The target is a quinol monooxygenase, with this sequence: MSDSVVAVVTFRPLPGRGPEVVELLAPIIAGVHEEPGCLLYALNEASDGSFWFVEKWATAADAERHSRSSPALPVLAERLSPLLEGVPVIVQGVAHPLGDPVKGAL

Its site is a largely helical patch, charged at one end and nonpolar toward the other. The binder is an antibody Fv, which starts as: VH: QVQLQQSGPELEKPGASVKISCKASGYTFTDDEMNWVKQSHGKSLEWIGLIFPDSGITSYNQKFRGKATLTVDKSSSTAYMDLLSLTSEDSAVYFCARGDYDDGSMDYWGSGTPVTVSS VL: DIELTQSPAIMSASPGEKVTMTCSASSSVNSVHWYQQKSGTSPKRWIYDTSNLASGVPGRFSGSGSGNSYSLTISSVEAEDDATYYCQQIKNVISTFGSGTKVEIK

The two are predicted to dock like this:
């Protein structure tokens, strides 16, 4: 049985480049939302200027296809990476929905 | 039935450029990526890059950046590869190959376009 | 960049022998694909997603592996298996081929 996959991707723009990162990501995010099995792909900004995506994919196969073949990845490698301090940190796992089915699930 | 029909052999001089075509039929051209692969005199396979035909987005092997340029014409279901500033090291057979949507394997291959660069 | 190292580069076998070849990745990958190429022809997809036989591939072929170590096995070689076998991986929309294993049937 294939369970959904959740991921958190954390990264930090170079000083002052946060607004540019948001502008770049807007059309990329829209494209990822059209990919098969994408249930969540949401950008967030922390008070310290770092960003994170929260992602949810319907199956492990959908998440793997994204990481292998998504047209977004070449664009991110070319245009996003030069705007960042270091490389993004990715944590991926399986959801454990507990409690209320709506509030306890991603 | 899926078919990838490549343009014929090329003989060129050093410093010239060449454009190789790959016409796809038997499937929806914009649904799958198109790969290009180099093989020198029956040696190992080298991945050059791929193109997503719907968007025109490309991904290249770093070795081939500046050497190869991938494009498509969606209206004719044809993928193209331009090789620039040819040298004898570019003499090879060049394949196009369709990437499978689900796993990225190359499930159908063209017959190859030989390119010979005279010294 | 991920490098794929195939071993051995060349091997000889007699009909009926078991043959195993390996594909080692310089860092972990999710799967590899295998291609068979006979002289003067285009490569053919042979095994995909590590262990799935492509259409028309004889059952004597199998693939296995995970992480950075993968193998292709022919349980009992036949004369028609004389070919070069290449492994391939894809990560971040960057594909890599191994250098190939040439199988000569005596």
């Amino acid at each position: 049985m294939s369970d959904s996959v959740v991921a958190v991707v954390t990264f930090r723009p170079l000083p002052g480049r946060g607004p540019e990162v948001v502008e770049l990501l807007a059309p990329i995010i829209a494209g990822v939302h059209e990919e098969p099995g994408c249930l969540l792909y949401a950008l967030n900004e922390a008070s310290d200027g770092s960003f994170w995506f929260v992602e949810k994919w319907a199956t492990a196969a959908d998440a793997e296809r994204h990481s292998r073949s998504s047209p977004a990845l070449p664009v991110l490698a070319e245009r996003l990476s030069p705007l960042l301090e270091g490389v993004p940190v990715i944590v991926q796992g399986v959801a454990h929905p507990l409690g209320d089915p709506v509030k306890g699930a991603l | 039935q899926v078919q990838l029909q490549q343009s014929g052999p090329e003989l060129e001089k050093p410093g010239a450029s060449v454009k190789i075509s790959c016409k796809a039929s038997g499937y929806t051209f914009t649904d799958d990526e198109m790969n290009w692969v180099k093989q020198s005199h029956g040696k190992s396979l080298e991945w050059i890059g791929l193109i997503f035909p719907d968007s025109g987005i490309t991904s290249y092997n770093q070795k081939f950046r500046g050497k190869a340029t991938l494009t498509v014409d969606k209206s004719s279901s044809t993928a193209y590869m331009d090789l620039l500033s040819l040298t004898s090291e570019d003499s090879a057979v060049y394949f196009c190959a369709r990437g499978d949507y689900d796993d990225g394997s190359m499930d159908y291959w063209g017959s190859g376009t030989p390119v010979t660069v005279s010294s | 960049d991920i490098e794929l190292t195939q071993s051995p580069a060349i091997m000889s076998a007699s009909p009926g022998e078991k043959v195993t070849m390996t594909c080692s990745a310089s860092s972990s990958v999710n799967s590899v694909h295998w291609y068979q190429q006979k002289s003067g022809t285009s490569p053919k997809r042979w095994i995909y997603d590590t262990s799935n036989l492509a259409s028309g591939v004889p059952g004597r072929f199998s693939g296995s592996g995970s992480g950075n170590s993968y193998s292709l096995t022919i349980s009992s070689v036949e004369a028609e298996d004389d070919a070069t076998y290449y492994c391939q991986q894809i990560k971040n929309v960057i594909s890599t081929f191994g250098s190939g294993t040439k199988v000569e049937i005596k």

Numbering runs sequentially along each chain, and binder residues are marked VH or VL. The target offers charged Glu64, Arg65 and Arg68, polar Ser67, Ser69 and Ser70, and nonpolar Pro71, Leu73, Pro74 and Val75, with Pro36 and Glu78 nearby. All structures and outcomes here are model predictions, so experiments might show something different. Each round builds on the best design so far and is compared with it.

In which direction does VH Phe52Met with VL Ser31Pro move binding?

Prediction: Sharply downward, and the starting design stays. VH Phe52 lies against target Ser69 and Pro71, while VL Ser31 only grazes Arg68. The variant cannot be placed reliably. Losing a flat ring against proline could be costly, but so could constraining CDR-L1.

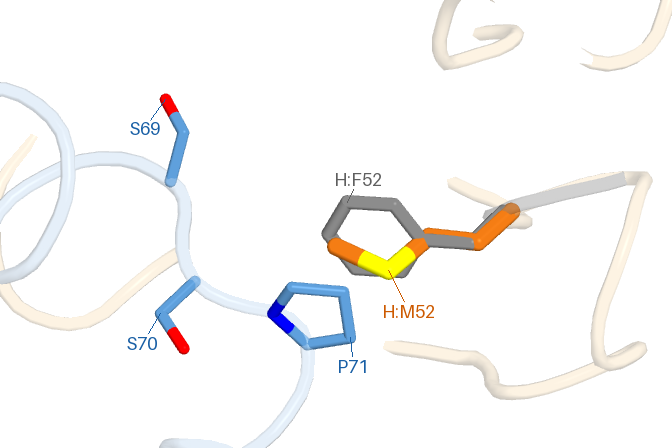
VH Phe52Met is overlaid on the earlier pose near target Ser69, Ser70 and Pro71, with the old side chain gray, the new one orange and target residues blue. Here and below, any dashes link polar atoms that lie close in one sampled model; some don't hold up in repeat predictions, and the text doesn't count them.

Is VH Ser59Leu with VL Asn30His/Val93Tyr expected to enhance or reduce affinity?

Prediction: To reduce it greatly. VH Ser59 sits against target Pro74, VL Asn30 against Glu64, and VL Val93 against Ser69, Leu73 and Pro74. Every replacement is larger, so crowding is plausible, though no dependable structure emerges to show it.

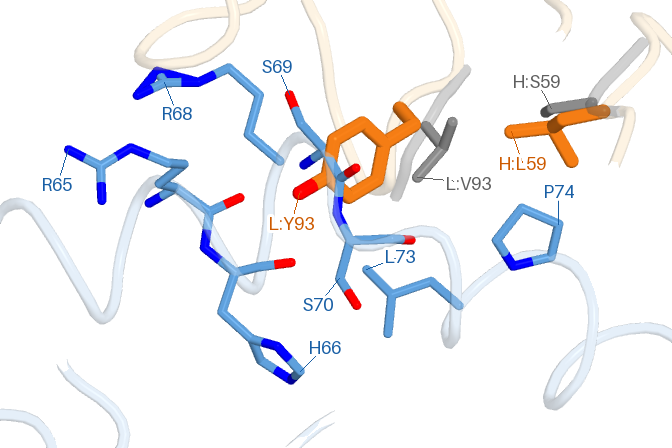
VL Val93Tyr and VH Ser59Leu are overlaid on the earlier pose near target Ser69, Leu73 and Pro74.

What does VH Ile57Val with VL Ser31Asn/Lys91Val do to the strength of the complex?

Prediction: It strengthens the complex, and all three substitutions are carried forward. The smaller VH Val57 still covers target Pro71, Pro74 and Val75. VL Asn31, longer than serine, hydrogen-bonds to Glu64, while VL position 91 still only brushes Ser67. Elsewhere, VL Asp49 gains a salt bridge to Arg68, and VH Tyr101 gains packing and a backbone hydrogen bond with Ser69. These gains appear to outweigh the lost backbone bond between VL Val93 and Arg68.

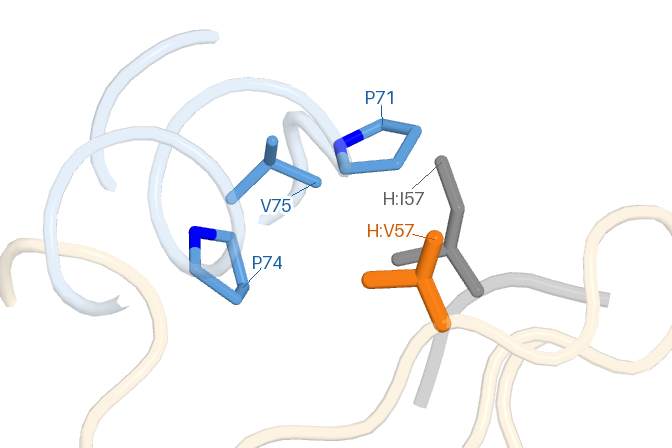
VH Ile57Val is shown with target Pro71, Pro74 and Val75.

Which way does binding shift with VH Tyr101Ile and VL Asn30Lys?

Prediction: It deteriorates badly. VH Tyr101 in CDR-H3 rests on target Arg65 and Ser69, and VL Asn30 on Glu64. The variant has no trustworthy pose. Branched isoleucine may be a poor substitute for an aromatic face beside arginine, although the lysine could also contribute.

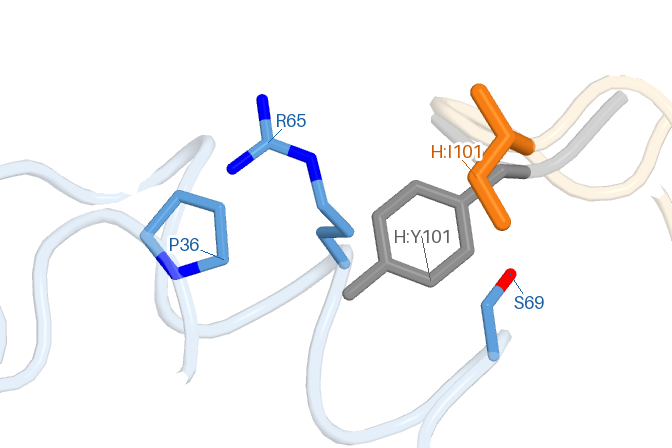
VH Tyr101Ile is overlaid on the earlier pose near target Pro36, Arg65 and Ser69.

Should VH Glu33Ser/Val57Leu with VL Ile90Leu raise or lower affinity?

Prediction: It should lower it substantially. VH Glu33 scarcely reaches the target, but VH Val57 meets the nonpolar patch and VL Ile90 lies against Arg68. Leucine branches farther from the backbone than either and may fit less well, though the new contacts are uncertain.

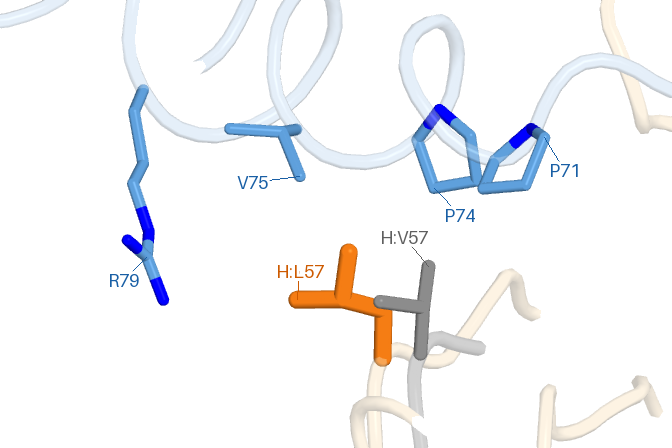
VH Val57Leu is shown with target Pro71, Pro74, Val75 and Arg79.

How does VH Asp103Glu with VL Val29Tyr/Asn31Ser affect the strength of the complex?

Prediction: Nothing notable changes, and the substitutions are not kept. VH Glu103 preserves the backbone hydrogen bond to target Arg68, VL Ser31 still bonds to Glu64, and VL Tyr29 newly reaches target Gln92. Hydrogen bonds appear at target Ser67 and Ser69, but VL Asp49 comes close to Glu64, and repulsion between these acids may cancel the gains.

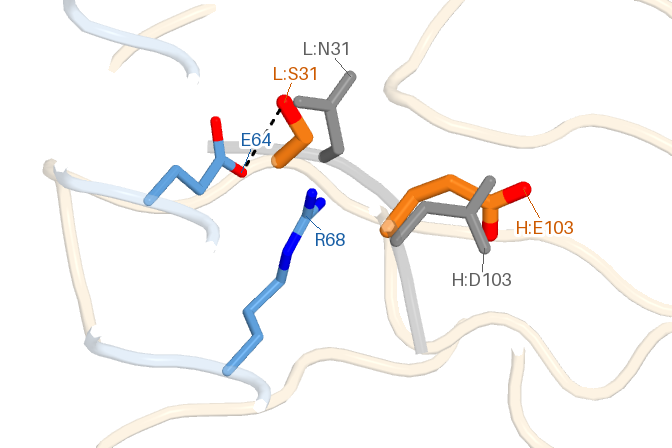
VL Asn31Ser and VH Asp103Glu are shown with target Glu64 and Arg68.

Does binding go up or down with VL Asn31Ser/Val91Lys?

Prediction: Down. Restoring these starting residues removes the hydrogen bond to target Glu64, the VL Asp49 salt bridge and the VH Tyr101 contacts with Ser69, although VL Val93 regains its bond to Arg68. The VL pair adopted earlier therefore matters. VL Asn31 seems the likelier contributor, since VL position 91 hardly meets the target in either form.

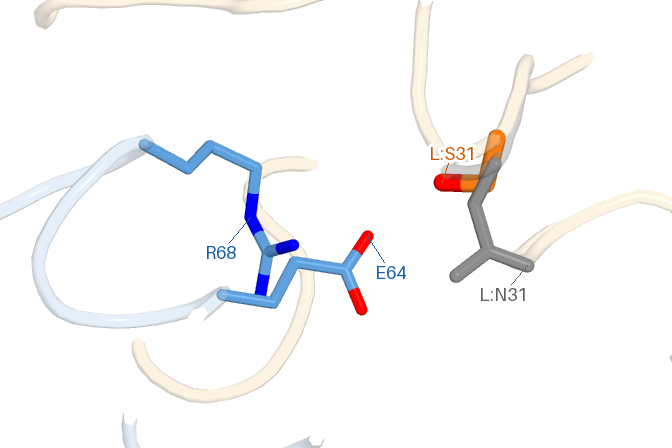
VL Asn31Ser is shown with target Glu64 and Arg68.

Is VH Glu33Tyr/Phe52Tyr with VL Ile90Asn expected to be affinity-enhancing or affinity-reducing?

Prediction: Neither, so the best design so far stays. Both tyrosines hydrogen-bond to target Ser69, VH Tyr52 retains the ring packing on Pro71, and VL Asn90 still lies against Arg68. Backbone hydrogen bonds from VH Asp102 to Arg68 and VL Asn92 to Ser67 are lost, suggesting an even trade.

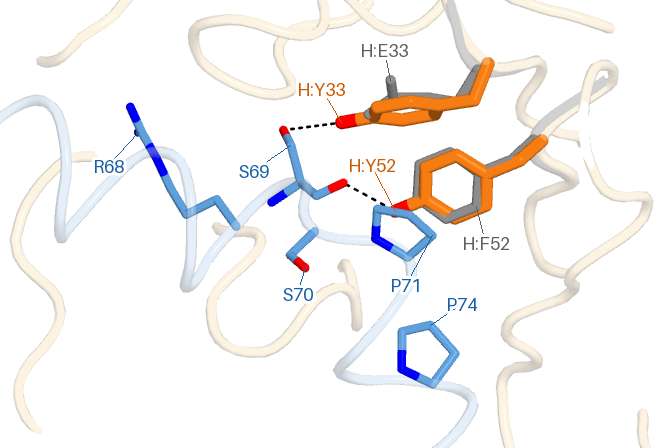
VH Glu33Tyr/Phe52Tyr is shown with target Arg68, Ser69 and Pro71.

What happens to the complex with VH Tyr101Ser and VL Asp49Gly/Asn92Lys?

Prediction: It weakens severely, and no reliable arrangement is found. The substitutions remove the ring against target Arg65 and the acid paired with Arg68. They also put a positive charge near those arginines, where VL Asn92 bonds to Ser67. Any of these could hurt.

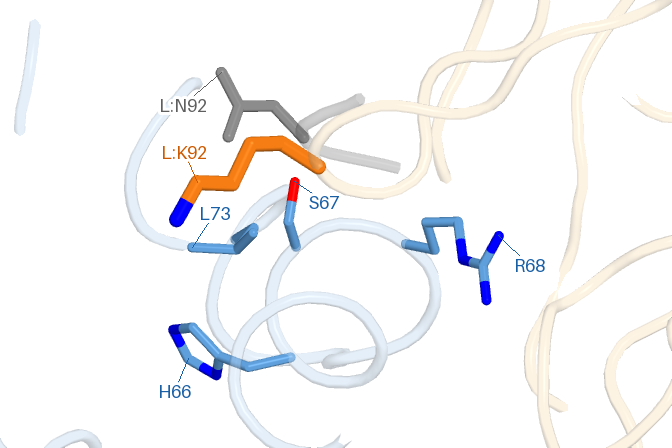
VL Asn92Lys is overlaid on the earlier pose near target His66, Ser67, Arg68 and Leu73.

In which direction does VH Ser59Ala/Asp103Glu/Gly104Tyr take binding?

Prediction: Steeply downward, leaving the pose uncertain. VH Glu103 was tolerated earlier, which casts suspicion on the others. VH Gly104 just brushes target Ser69, and tyrosine may crowd or reshape CDR-H3 there, while VH Ser59 loses its hydroxyl beside Pro74.

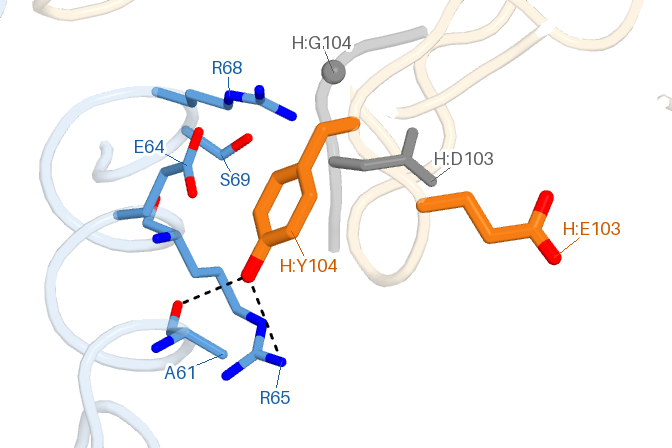
VH Asp103Glu/Gly104Tyr is shown with target Glu64, Arg65, Arg68 and Ser69.

Should VH Gly104Pro with VL Ile90Val enhance or reduce affinity?

Prediction: It should reduce it. VH Pro104 gains packing against target Arg68, and VL Val90 keeps that contact. However, backbone hydrogen bonds from VH Asp103 to Arg68 and VL Asn92 to Ser67 disappear. Rigid proline or shorter valine may shift the loops out of bonding position.

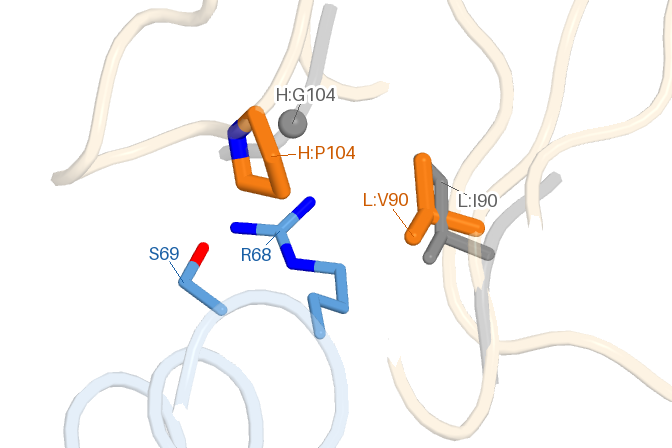
VH Gly104Pro and VL Ile90Val are shown with target Arg68 and Ser69.

What does VH Glu33Tyr/Phe52His/Tyr101Asp do to the strength of the complex?

Prediction: It weakens the complex greatly, and the new contacts cannot be assigned. VH Tyr33 was tolerated in another combination, so likelier causes are the smaller, more polar histidine at target Pro71 and the missing ring at Arg65. Offering that arginine an acid does not rescue the variant.

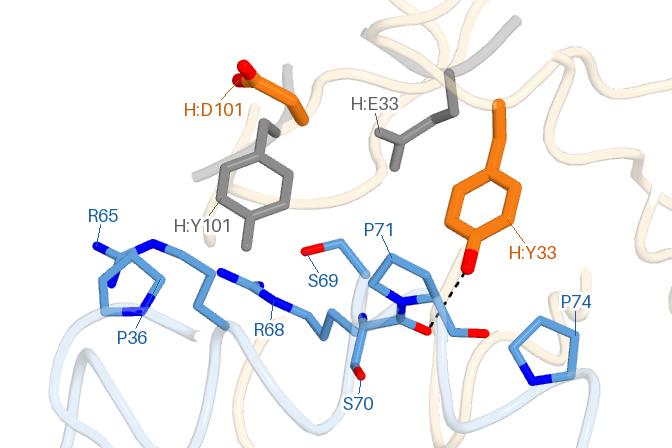
VH Glu33Tyr/Tyr101Asp is shown with target Arg65, Arg68, Ser69 and Pro71.

Which way does binding move with VH Ser59Arg/Tyr101Asp?

Prediction: Far downward, with no credible placement. Arginine may be too bulky beside target Pro74. Aspartate again removes the ring from Arg65 and Ser69, and adds negative charge next to VH Asp102 and VH Asp103.

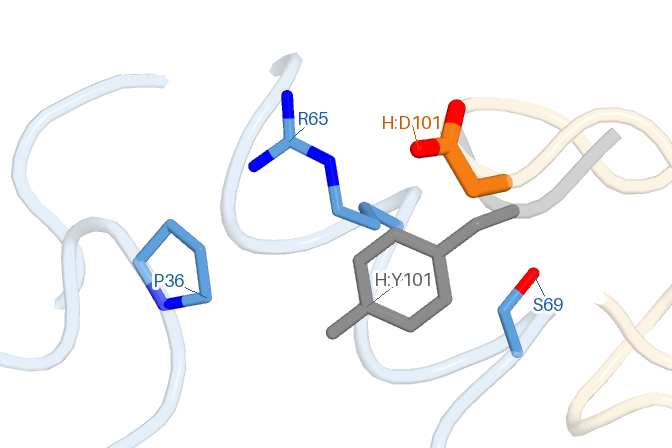
VH Tyr101Asp is overlaid on the earlier pose near target Pro36, Arg65 and Ser69.

Is VH Glu33Gln/Ser105Ala expected to raise or lower affinity?

Prediction: To raise it, and both substitutions are carried forward. VH Glu33 only skims target Arg68 and Ser69, whereas the similarly sized, neutral glutamine hydrogen-bonds to Ser69. That bond is a plausible cause. VH position 105 has no lasting target contact before or after, but an indirect effect on CDR-H3 remains possible.

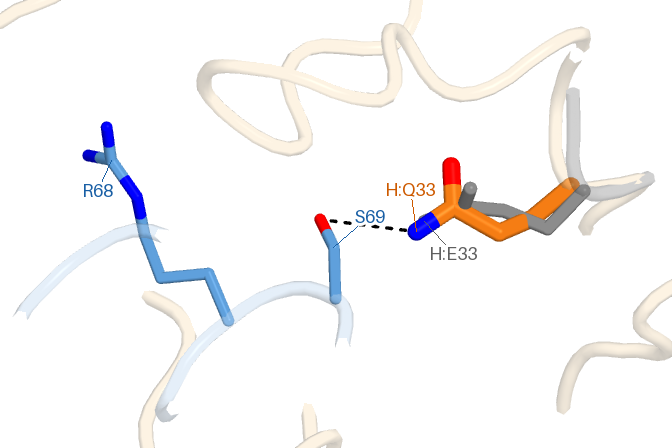
VH Glu33Gln is shown with target Arg68 and Ser69.

How does VH Phe52Trp/Ser59Arg with VL Ile90Leu affect the strength of the complex?

Prediction: It weakens the complex markedly. VH Phe52 fits against target Ser69, Ser70 and Pro71, VH Ser59 against Pro74, and VL Ile90 against Arg68. Added bulk or altered branching may spoil this fit, but the pose is too uncertain to tell.

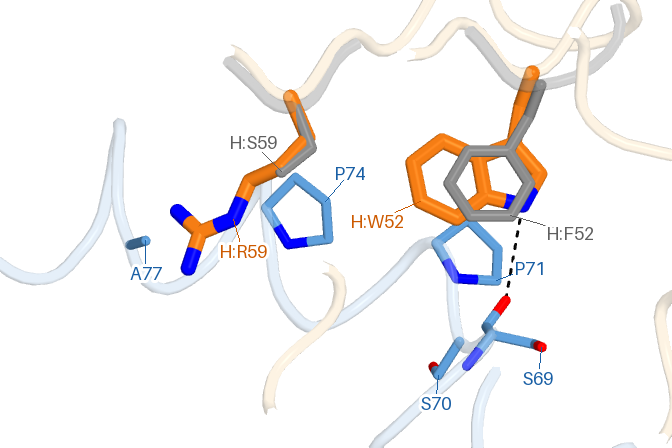
VH Phe52Trp/Ser59Arg is shown with target Ser69, Ser70, Pro71 and Pro74.

The best design overall carries VH Glu33Gln/Ile57Val/Ser105Ala and VL Ser31Asn/Lys91Val. It has a confidently modelled interface and is predicted to bind far better than the start: VH: QVQLQQSGPELEKPGASVKISCKASGYTFTDDQMNWVKQSHGKSLEWIGLIFPDSGVTSYNQKFRGKATLTVDKSSSTAYMDLLSLTSEDSAVYFCARGDYDDGAMDYWGSGTPVTVSS VL: DIELTQSPAIMSASPGEKVTMTCSASSSVNNVHWYQQKSGTSPKRWIYDTSNLASGVPGRFSGSGSGNSYSLTISSVEAEDDATYYCQQIVNVISTFGSGTKVEIK

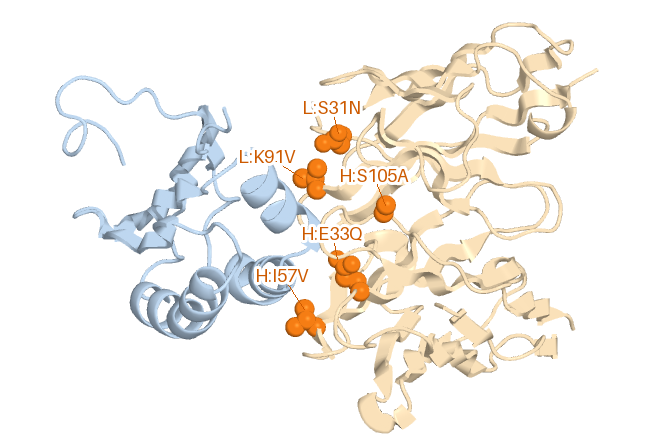
The final complex is shown with the target pale blue, the binder pale orange and side chains that differ from the start as orange spheres.

At the target's charged end, the predictions favor acids facing the arginines, with VH Asp102 at Arg65 and VL Asp49 at Arg68, and a neutral hydrogen-bond donor such as VL Asn31 facing Glu64. Around Ser69 they favor neutral, polar VH Gln33, aromatic VH Tyr101, and phenylalanine or tyrosine at VH position 52. Around Pro74, compact VH Val57, VH Ser59 and VL Val93 suit the surface. Backbone hydrogen bonds from CDR-H3 to Arg68 and CDR-L3 to Ser67 appear worth preserving.

The predictions disfavor combinations that replace VH Tyr101 or VH Gly104, enlarge the side chains around target Pro74, or put leucine at VL position 90. Because the substitutions come in groups, each preference at a single position remains an inference.